A helical minibinder against a bacterial DUF6933 protein

The surface covered by the binder is a stretch of helix and the long loop that follows it, on a bacterial DUF6933 domain-containing protein. An exposed tryptophan projects from the helix, and the loop presents a leucine and a tyrosine, with acidic side chains nearby. The 82-residue binder lays its second and third helices across this surface.

Target sequence: MIIRLSKKMAVKIKENSLSQMEPASDPILDWHAHLFTHNRVQYVMVSHSTTLFSIFFHGQGVTDFNAFFKRMTSMLSQVCTDLGIGDFYEKAVAPNTGSVQLAKAQDKKIIGSMNDNINQAKWLLEDGDLSPYDLNFKVNKNLLSMLKYDSPEERFLALAGKPVLRLWVNKEKV

Starting binder: DEEFKKKLKELKEEYKKLPKNVTNKEELEKFQEFMHKVKKELKVVEKSGSEEQRQEYRKLLDKMRKQLFKIYRRLLRLKKRR

Backbone model:
């Protein structure tokens, strides 16, 4: 698994002198992590590199890799379970959590898209009294130009083999 | 196929009627709901429309996405101003 850290994220968990790495051969194993602040509270955003599917958690106490990765995997597992893809997490993600490589985040399109989603995240945190967990069910529904106006949630569910049924024939014709 | 062009024109007219200065959650939700409506039509055009029609729908969605992020920044500023 490759986790690509922004400069701010790398400094936060004391992981300096990171180098570039080639894309992971399995797209599900390539992630970006970024740090942002809202109302003096730090938050971590972890986004899947090809779908921009994102998870959010508090940055307080996230000061080394072990603290970061424990929160990342816990949040990702929980969000996958709530989306009905817990089995996908256990088969495709969980077996690869024992072999993690940290890399430098350099893809400006991915970082730029993450920053755009952070604007919505900040609005949701300010307006709705929402937790970082709650963000995962709103931010991942954004329609992104990078995804040809699919949402990160749609693209991530497609990787998990969860196609949305188009028609229910036994109820009504379409 | 000409039905897709007529539908796009109707969607563009409906977009012009949305509030230009979104100031509350209800107006934001209406904007988001309309954006998903346009996406639903793009999905239809991706399967059965021309590339020119697909590009017109994508252009409309890109305009709306850019405006949506401006709305978020504006609403954040309004909440912080006192």
């Amino acid at each position: 698994m490759i986790i690509r850290l922004s400069k701010k994220m790398a400094v936060k968990i004391k992981e300096n002198s990171l180098s570039q790495m080639e894309p992971a051969s399995d797209p599900i194993l390539d992630w970006h992590a970024h740090l942002f602040t809202h109302n003096r509270v730090q938050y971590v955003m972890v986004s899947h590199s090809t779908t921009l599917f994102s998870i959010f958690f508090h940055g307080q106490g996230v000061t080394d890799f072990n603290a970061f990765f424990k929160r990342m995997t816990s949040m990702l597992s929980q969000v996958c379970t709530d989306l009905g893809i817990g089995d996908f997490y256990e088969k495709a993600v969980a077996p690869n959590t024992g072999s993690v490589q940290l890399a430098k985040a350099q893809d400006k399109k991915i970082i730029g898209s993450m920053n755009d989603n952070i604007n919505q995240a900040k609005w949701l945190l300010e307006d709705g009294d929402l937790s970082p967990y709650d963000l995962n069910f709103k931010v991942n529904k954004n329609l992104l130009s990078m995804l040809k106006y699919d949402s990160p949630e749609e693209r991530f569910l497609a990787l998990a083999g969860k196609p949305v049924l188009r028609l229910w024939v036994n109820k009504e014709k379409v | 196929d000409e039905e897709f062009k007529k539908k796009l024109k109707e969607l563009k007219e409906e977009y012009k009627k949305l509030p230009k200065n979104v100031t509350n959650k209800e107006e934001l939700e209406k904007f988001q709901e309309f954006m998903h409506k346009v996406k639903k039509e793009l999905k239809v055009v991706e399967k059965s429309g021309s590339e020119e029609q697909r590009q017109e729908y994508r252009k409309l969605l890109d305009k709306m996405r850019k405006q949506l992020f401006k709305i978020y920044r504006r609403l954040l500023r309004l909440k912080k101003r006192r």

The structures are computed, and every verdict on binding is a prediction with no affinity measurement behind it. Each trial mutates the working design, the best so far, and is compared with it. Residues numbered above 100 belong to the target, as does H38; all others belong to the binder.

Trial 1. H36Y/R58K/R73V/L76Y is favored by the calculation, and all four mutations enter the working design. On helix 2, Y36 keeps the histidine's packing against target L143, and its longer reach adds a hydrogen bond to the K141 backbone and contact with W168. On helix 3, K58 rests on Y149 as the arginine did, V73 packs against N119, which R73 only grazed, and Y76 adds target H38 to the leucine's contacts with K122, W123 and E126. Nearby, E29 gains a hydrogen bond to N170, Q32 reaches W168, and F69 meets N142. Broader packing plausibly helps, but no single mutation can take the credit.

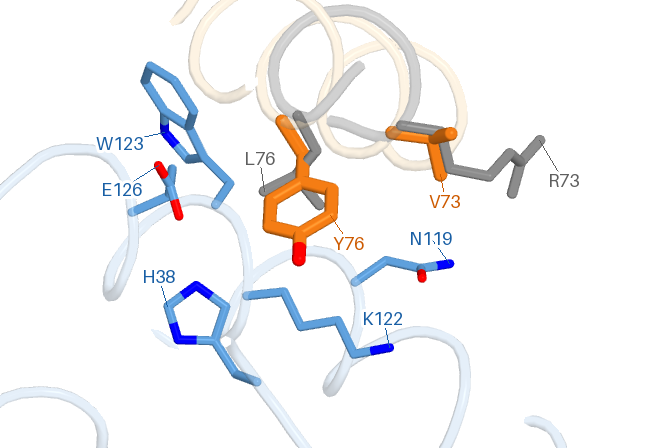
L76Y and R73V beside target H38, N119, K122, W123 and E126, with old side chains in gray, new ones in orange and target residues in blue. Here and below, any dashes link polar atoms that lie close in one sampled model; the text follows the consensus of the predictions, so the two can differ.

Trial 2. L68F is predicted to be damaging, so the leucine stays. This helix 3 position only brushes target N142, and the larger ring merely adds a glancing contact with Q120. Meanwhile the E29–N170 hydrogen bond, the Q32–W168 packing and the R65–D116 salt bridge disappear. The ring may disturb the fit without finding a useful surface of its own.

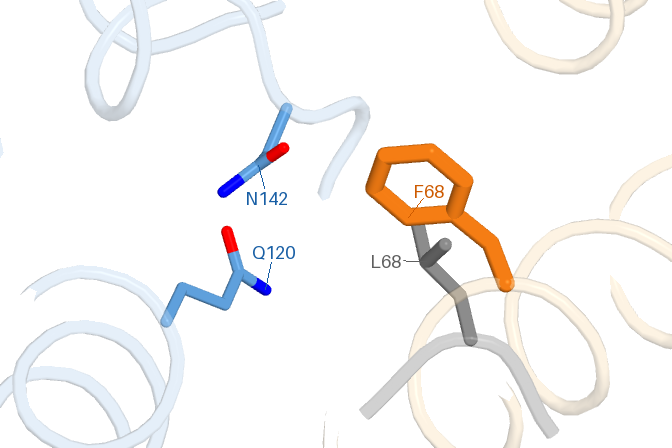
L68F with target Q120 and N142.

Trial 3. The calculation favors L28H, which is carried forward. Histidine packs on target W123 from helix 2, as leucine did, but the pose shifts. V22 now joins it on the tryptophan, and K25 lies against L124 and hydrogen-bonds to its backbone. A polar ring may suit an exposed indole, though the benefit could equally come from the new seating. The contacts lost in trial 2 are lost here too, so they appear dispensable.

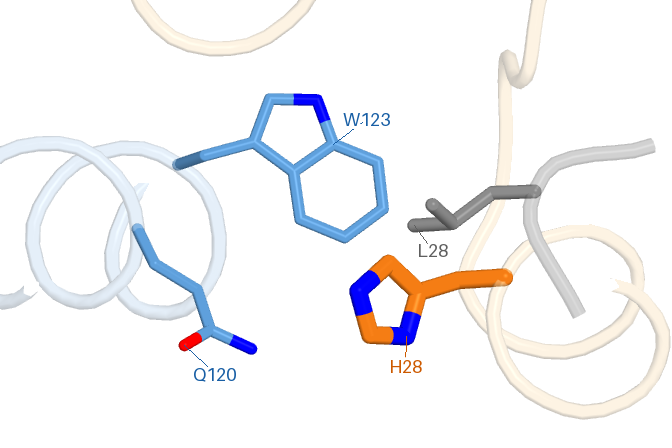
L28H with target Q120 and W123.

Trial 4. E33D is predicted to be tolerated, with essentially no change, and is not adopted. Neither acid makes a lasting contact with the target from this helix 2 position, so shortening the side chain while keeping its charge alters little.

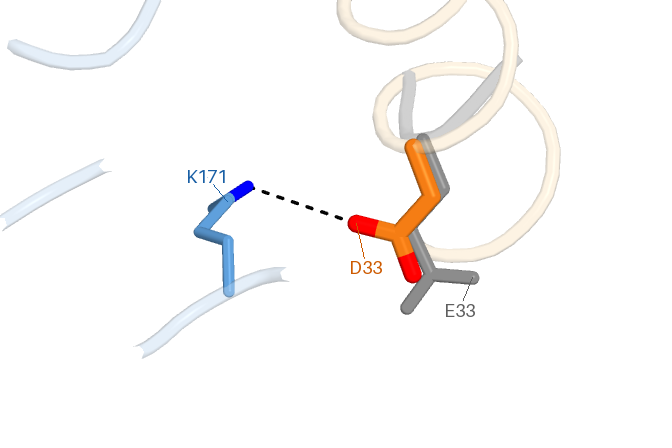
E33D with target K171.

Trial 5. L42Y is strongly disfavored by the calculation and is discarded. Locally it looks attractive: the tyrosine packs on target Y149, which the leucine only skimmed, and K43 gains a hydrogen bond to the K148 backbone. At the other end of helix 2, however, K25 loses its salt bridges to D127 and D129, and V22 leaves W123. Extra bulk at one end may lever the other away.

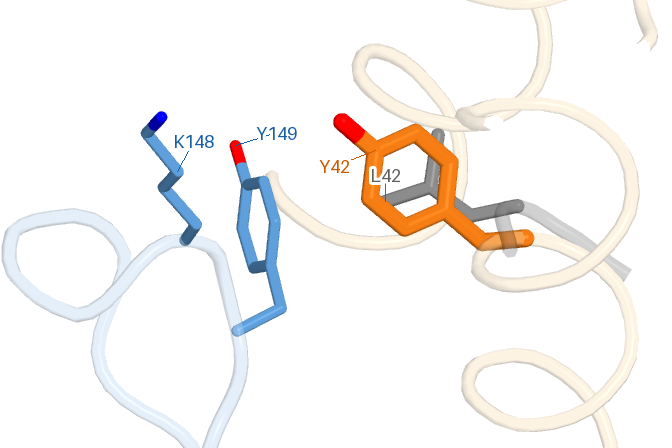
L42Y with target K148 and Y149.

Trial 6. Q32F/L42I/L61F/R77Q is predicted to be severely damaging, and none of it is kept. The variant cannot be placed reliably on the target, so only the old contacts can guide us. Q32 hydrogen-bonds to target N142, which a phenylalanine side chain cannot do. L61 packs on Y149 and L42 sits at its edge, where changes of shape might crowd the ring, while R77 has no stable partner. These suspects cannot be separated.

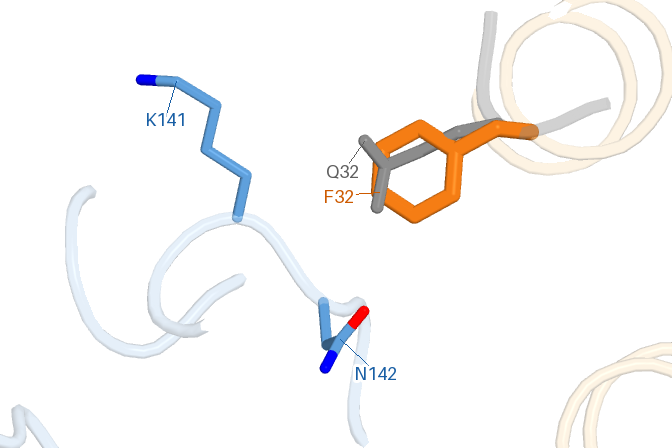
Q32F with target K141 and N142.

Trial 7. L75N is predicted to be advantageous and joins the working design. The leucine on helix 3 touched target W123 at the start but no longer does so consistently. Asparagine restores that contact, and Q32 gains packing against K141. A small, flat amide may fit beside the partly exposed indole better than a branched hydrocarbon does in this pose.

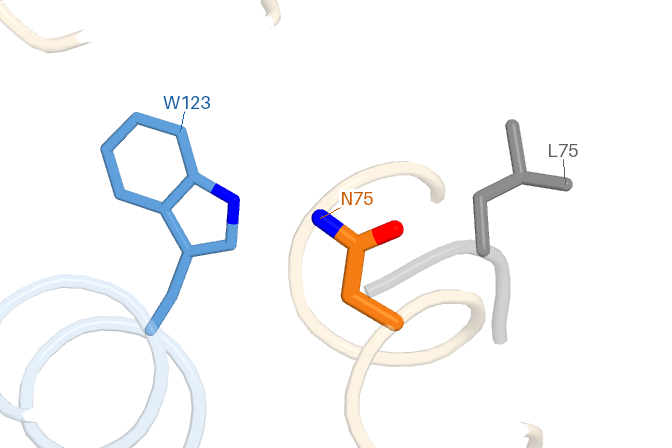
L75N with target W123.

Trial 8. The calculation strongly disfavors K25R/R65K/Y76R/K79Q, and the working design stands. R25 keeps the salt bridge to target D129 and the packing on L130, adding contacts with L124, K138 and the D127 backbone. K65 hydrogen-bonds to the L143 backbone, H28 bonds to Q120, and K39 packs on Y149. Against these gains, R76 gives up the tyrosine's packing on K122 and only grazes target H38, Q79 stays against E126 without the salt bridge, and V73 leaves N119. The loosened end of helix 3 may outweigh the additions, though no mutation is tested alone.

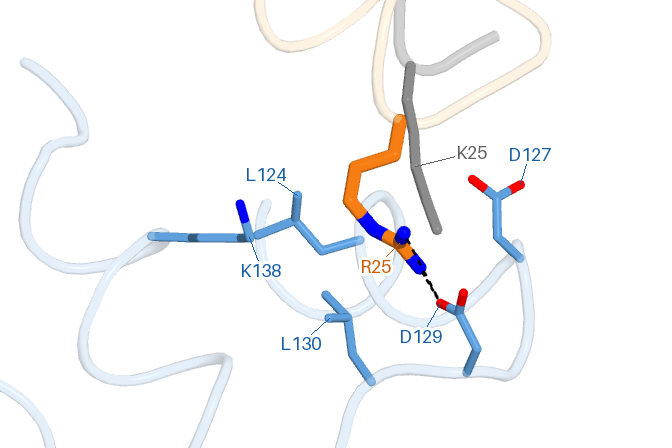
K25R with target L124, D127, D129, L130 and K138.

Trial 9. M35H/R65E/N75L is predicted to be highly damaging and is dropped. No dependable pose emerges. M35 had packed on target L143, a nonpolar contact for which histidine is probably a poor substitute, and N75L undoes the gain of trial 7. R65 had only skirted L143 and S145, and the effect of reversing its charge cannot be read from this combination.

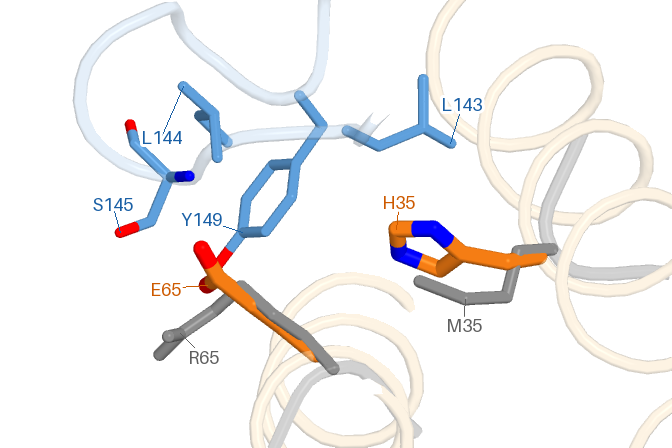
R65E and M35H, with the variant laid onto the earlier design's pose, beside target L143, L144, S145 and Y149.

Trial 10. Y72I is heavily disfavored by the calculation, so the tyrosine remains. From helix 3 it spans target N119, Q120 and W123 and hydrogen-bonds to Q120. Isoleucine still touches Q120 and W123 but loses N119 and the hydrogen bond. New bonds from H28 to Q120 and from Y76 to target H38 do not compensate. This single substitution suggests that the site needs the ring's breadth, its hydroxyl, or both.

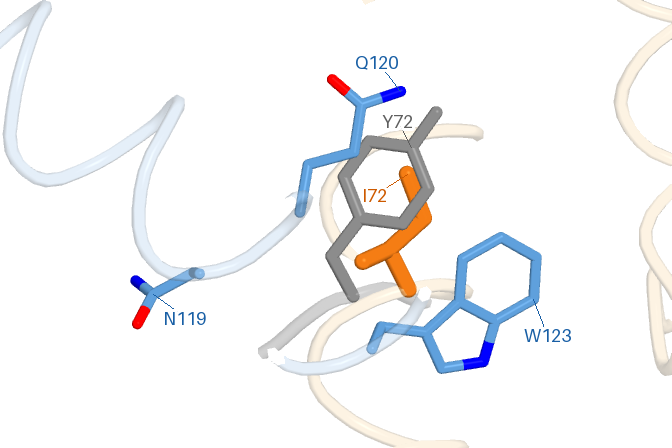
Y72I, with the old binder laid onto the new pose, beside target N119, Q120 and W123.

Trial 11. L68F, now in a design carrying H28 and N75, is predicted to be very damaging and is set aside. The leucine has no persistent target contact here, and the ring again only brushes Q120 and N142. F69 gains packing on N142 and L144, and K25 moves onto W123, but the V22–W123, K25–L130 and Q32–K141 contacts go. In both backgrounds, the added bulk seems to unsettle its neighbors for little return.

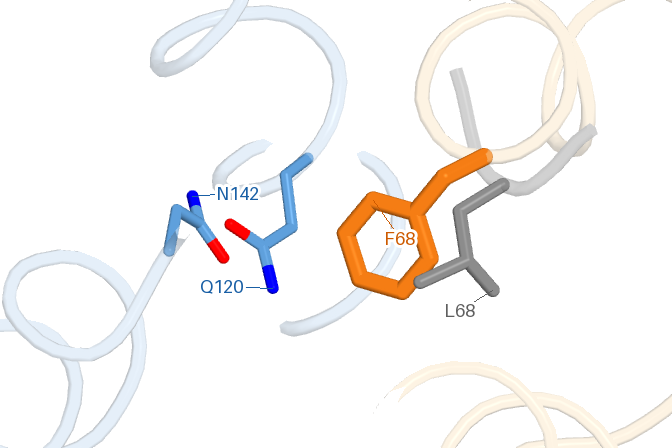
L68F with target Q120 and N142.

Trial 12. The calculation comes out strongly against Q32N/K39E/Y72H, which is not retained. The modelled complex is too uncertain to show new contacts. K39 had packed on target L143 and formed salt bridges with D150 and E154, so glutamate there would be expected to turn attraction into repulsion. N32 may be too short to reach K141 and N142, and H72 shrinks the ring that bonded to Q120. Any or all could contribute.

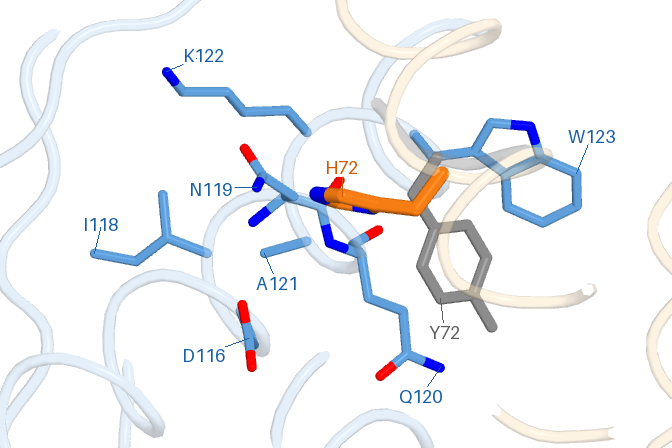
Y72H, with the variant laid onto the earlier design's pose, beside the target helix from D116 to W123.

Trial 13. For N24V the prediction is severely damaging, and the asparagine is kept. It lies in the loop before helix 2, just within reach of target W123. Valine packs on D127 instead, while V22 loses W123 and K25 loses both its D129 salt bridge and its packing on L130. Asparagine often caps the start of a helix, so it may be holding these neighbors in position.

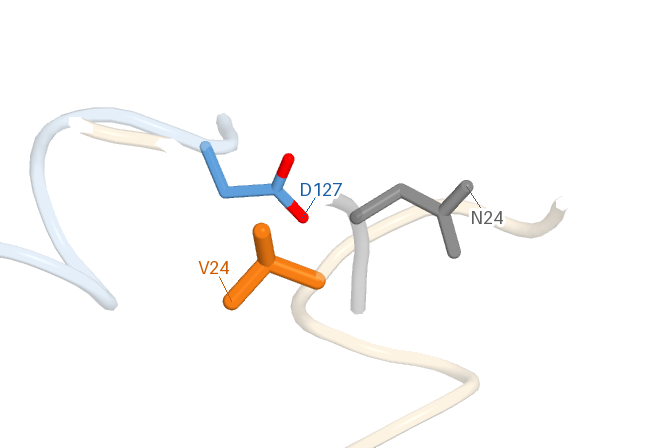
N24V with target D127.

Trial 14. E29D/R65E/K80R is favored by the calculation and becomes the working design. D29 gives up a salt bridge to target K138, and position 80 makes no lasting contact with either side chain. Where R65 only skirted the target loop, E65 packs on L144 and hydrogen-bonds to both the side chain and backbone of S145, and F69 also settles on L144. A carboxylate suits a serine's hydroxyl and backbone NH, making E65 the likeliest contributor, although it is not isolated. Its presence here suggests that the trouble in trial 9 involved the accompanying mutations.

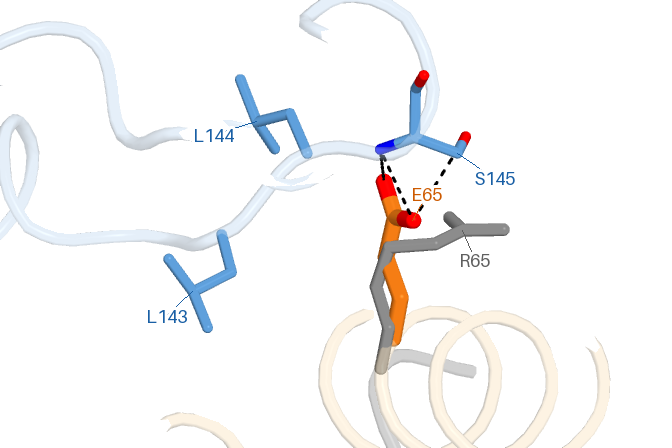
R65E with target L143, L144 and S145.

Trial 15. K30E is predicted to be tolerated but brings no clear gain, so K30 stays. Neither side chain engages the target from this part of helix 2, which probably explains why even a charge reversal makes little difference.

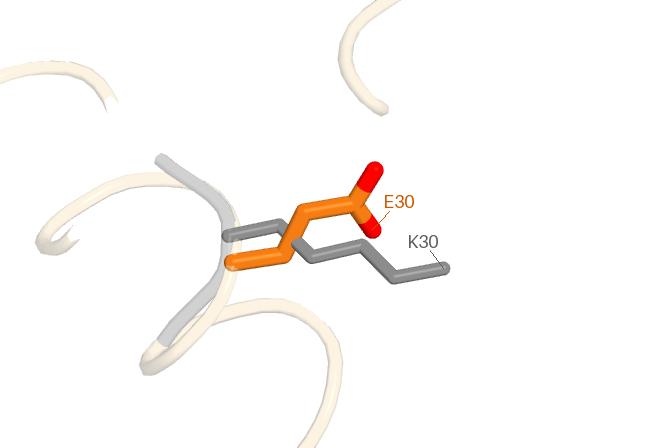
K30E, with no target residue close enough to be drawn.

The best design overall is that of trial 14, carrying L28H/E29D/H36Y/R58K/R65E/R73V/L75N/L76Y/K80R. The calculation favors it over the start by a wide margin and is confident in its interface.

Final binder: DEEFKKKLKELKEEYKKLPKNVTNKEEHDKFQEFMYKVKKELKVVEKSGSEEQRQEYKKLLDKMEKQLFKIYVRNYRLKRRR

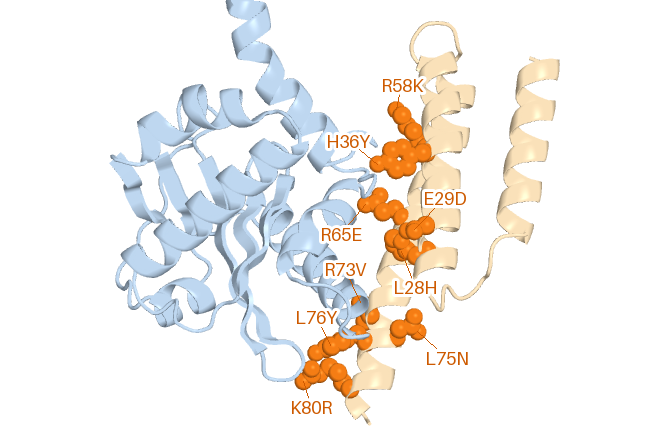
The whole final complex, with the target in pale blue, the binder in pale orange and side chains that differ from the start as orange spheres.

On the target helix, the predictions favor surrounding W123 with binder V22, H28, Y72 and N75, a mixture of nonpolar and polar side chains. Single substitutions support histidine at 28, asparagine at 75 and tyrosine at 72, which also bonds to Q120. Along the same edge, V73 and Y76 pack on N119 and K122, and K25, probably positioned by N24, supplies positive charge for D127 and D129.

On the target loop, the favored design covers L143 with M35 and Y36, L144 with F69, and Y149 with L42, K58, L61 and D62. It offers hydrogen bonds from Q32 to N142, Y36 to the K141 backbone and E65 to S145, and sets K39 against the acidic D150 and E154. Evidence for most of these comes from contacts and combined mutations, so it is less direct.

The predictions argue against aromatic bulk at binder positions 42 and 68, isoleucine at 72, valine at 24 and, less certainly, an acid at 39, while positions 30 and 33 accept the changes tried. Above all, they favor keeping both ends of the interface seated, since a new local contact often accompanies a worse outcome when the grip around W123 and D129 slips.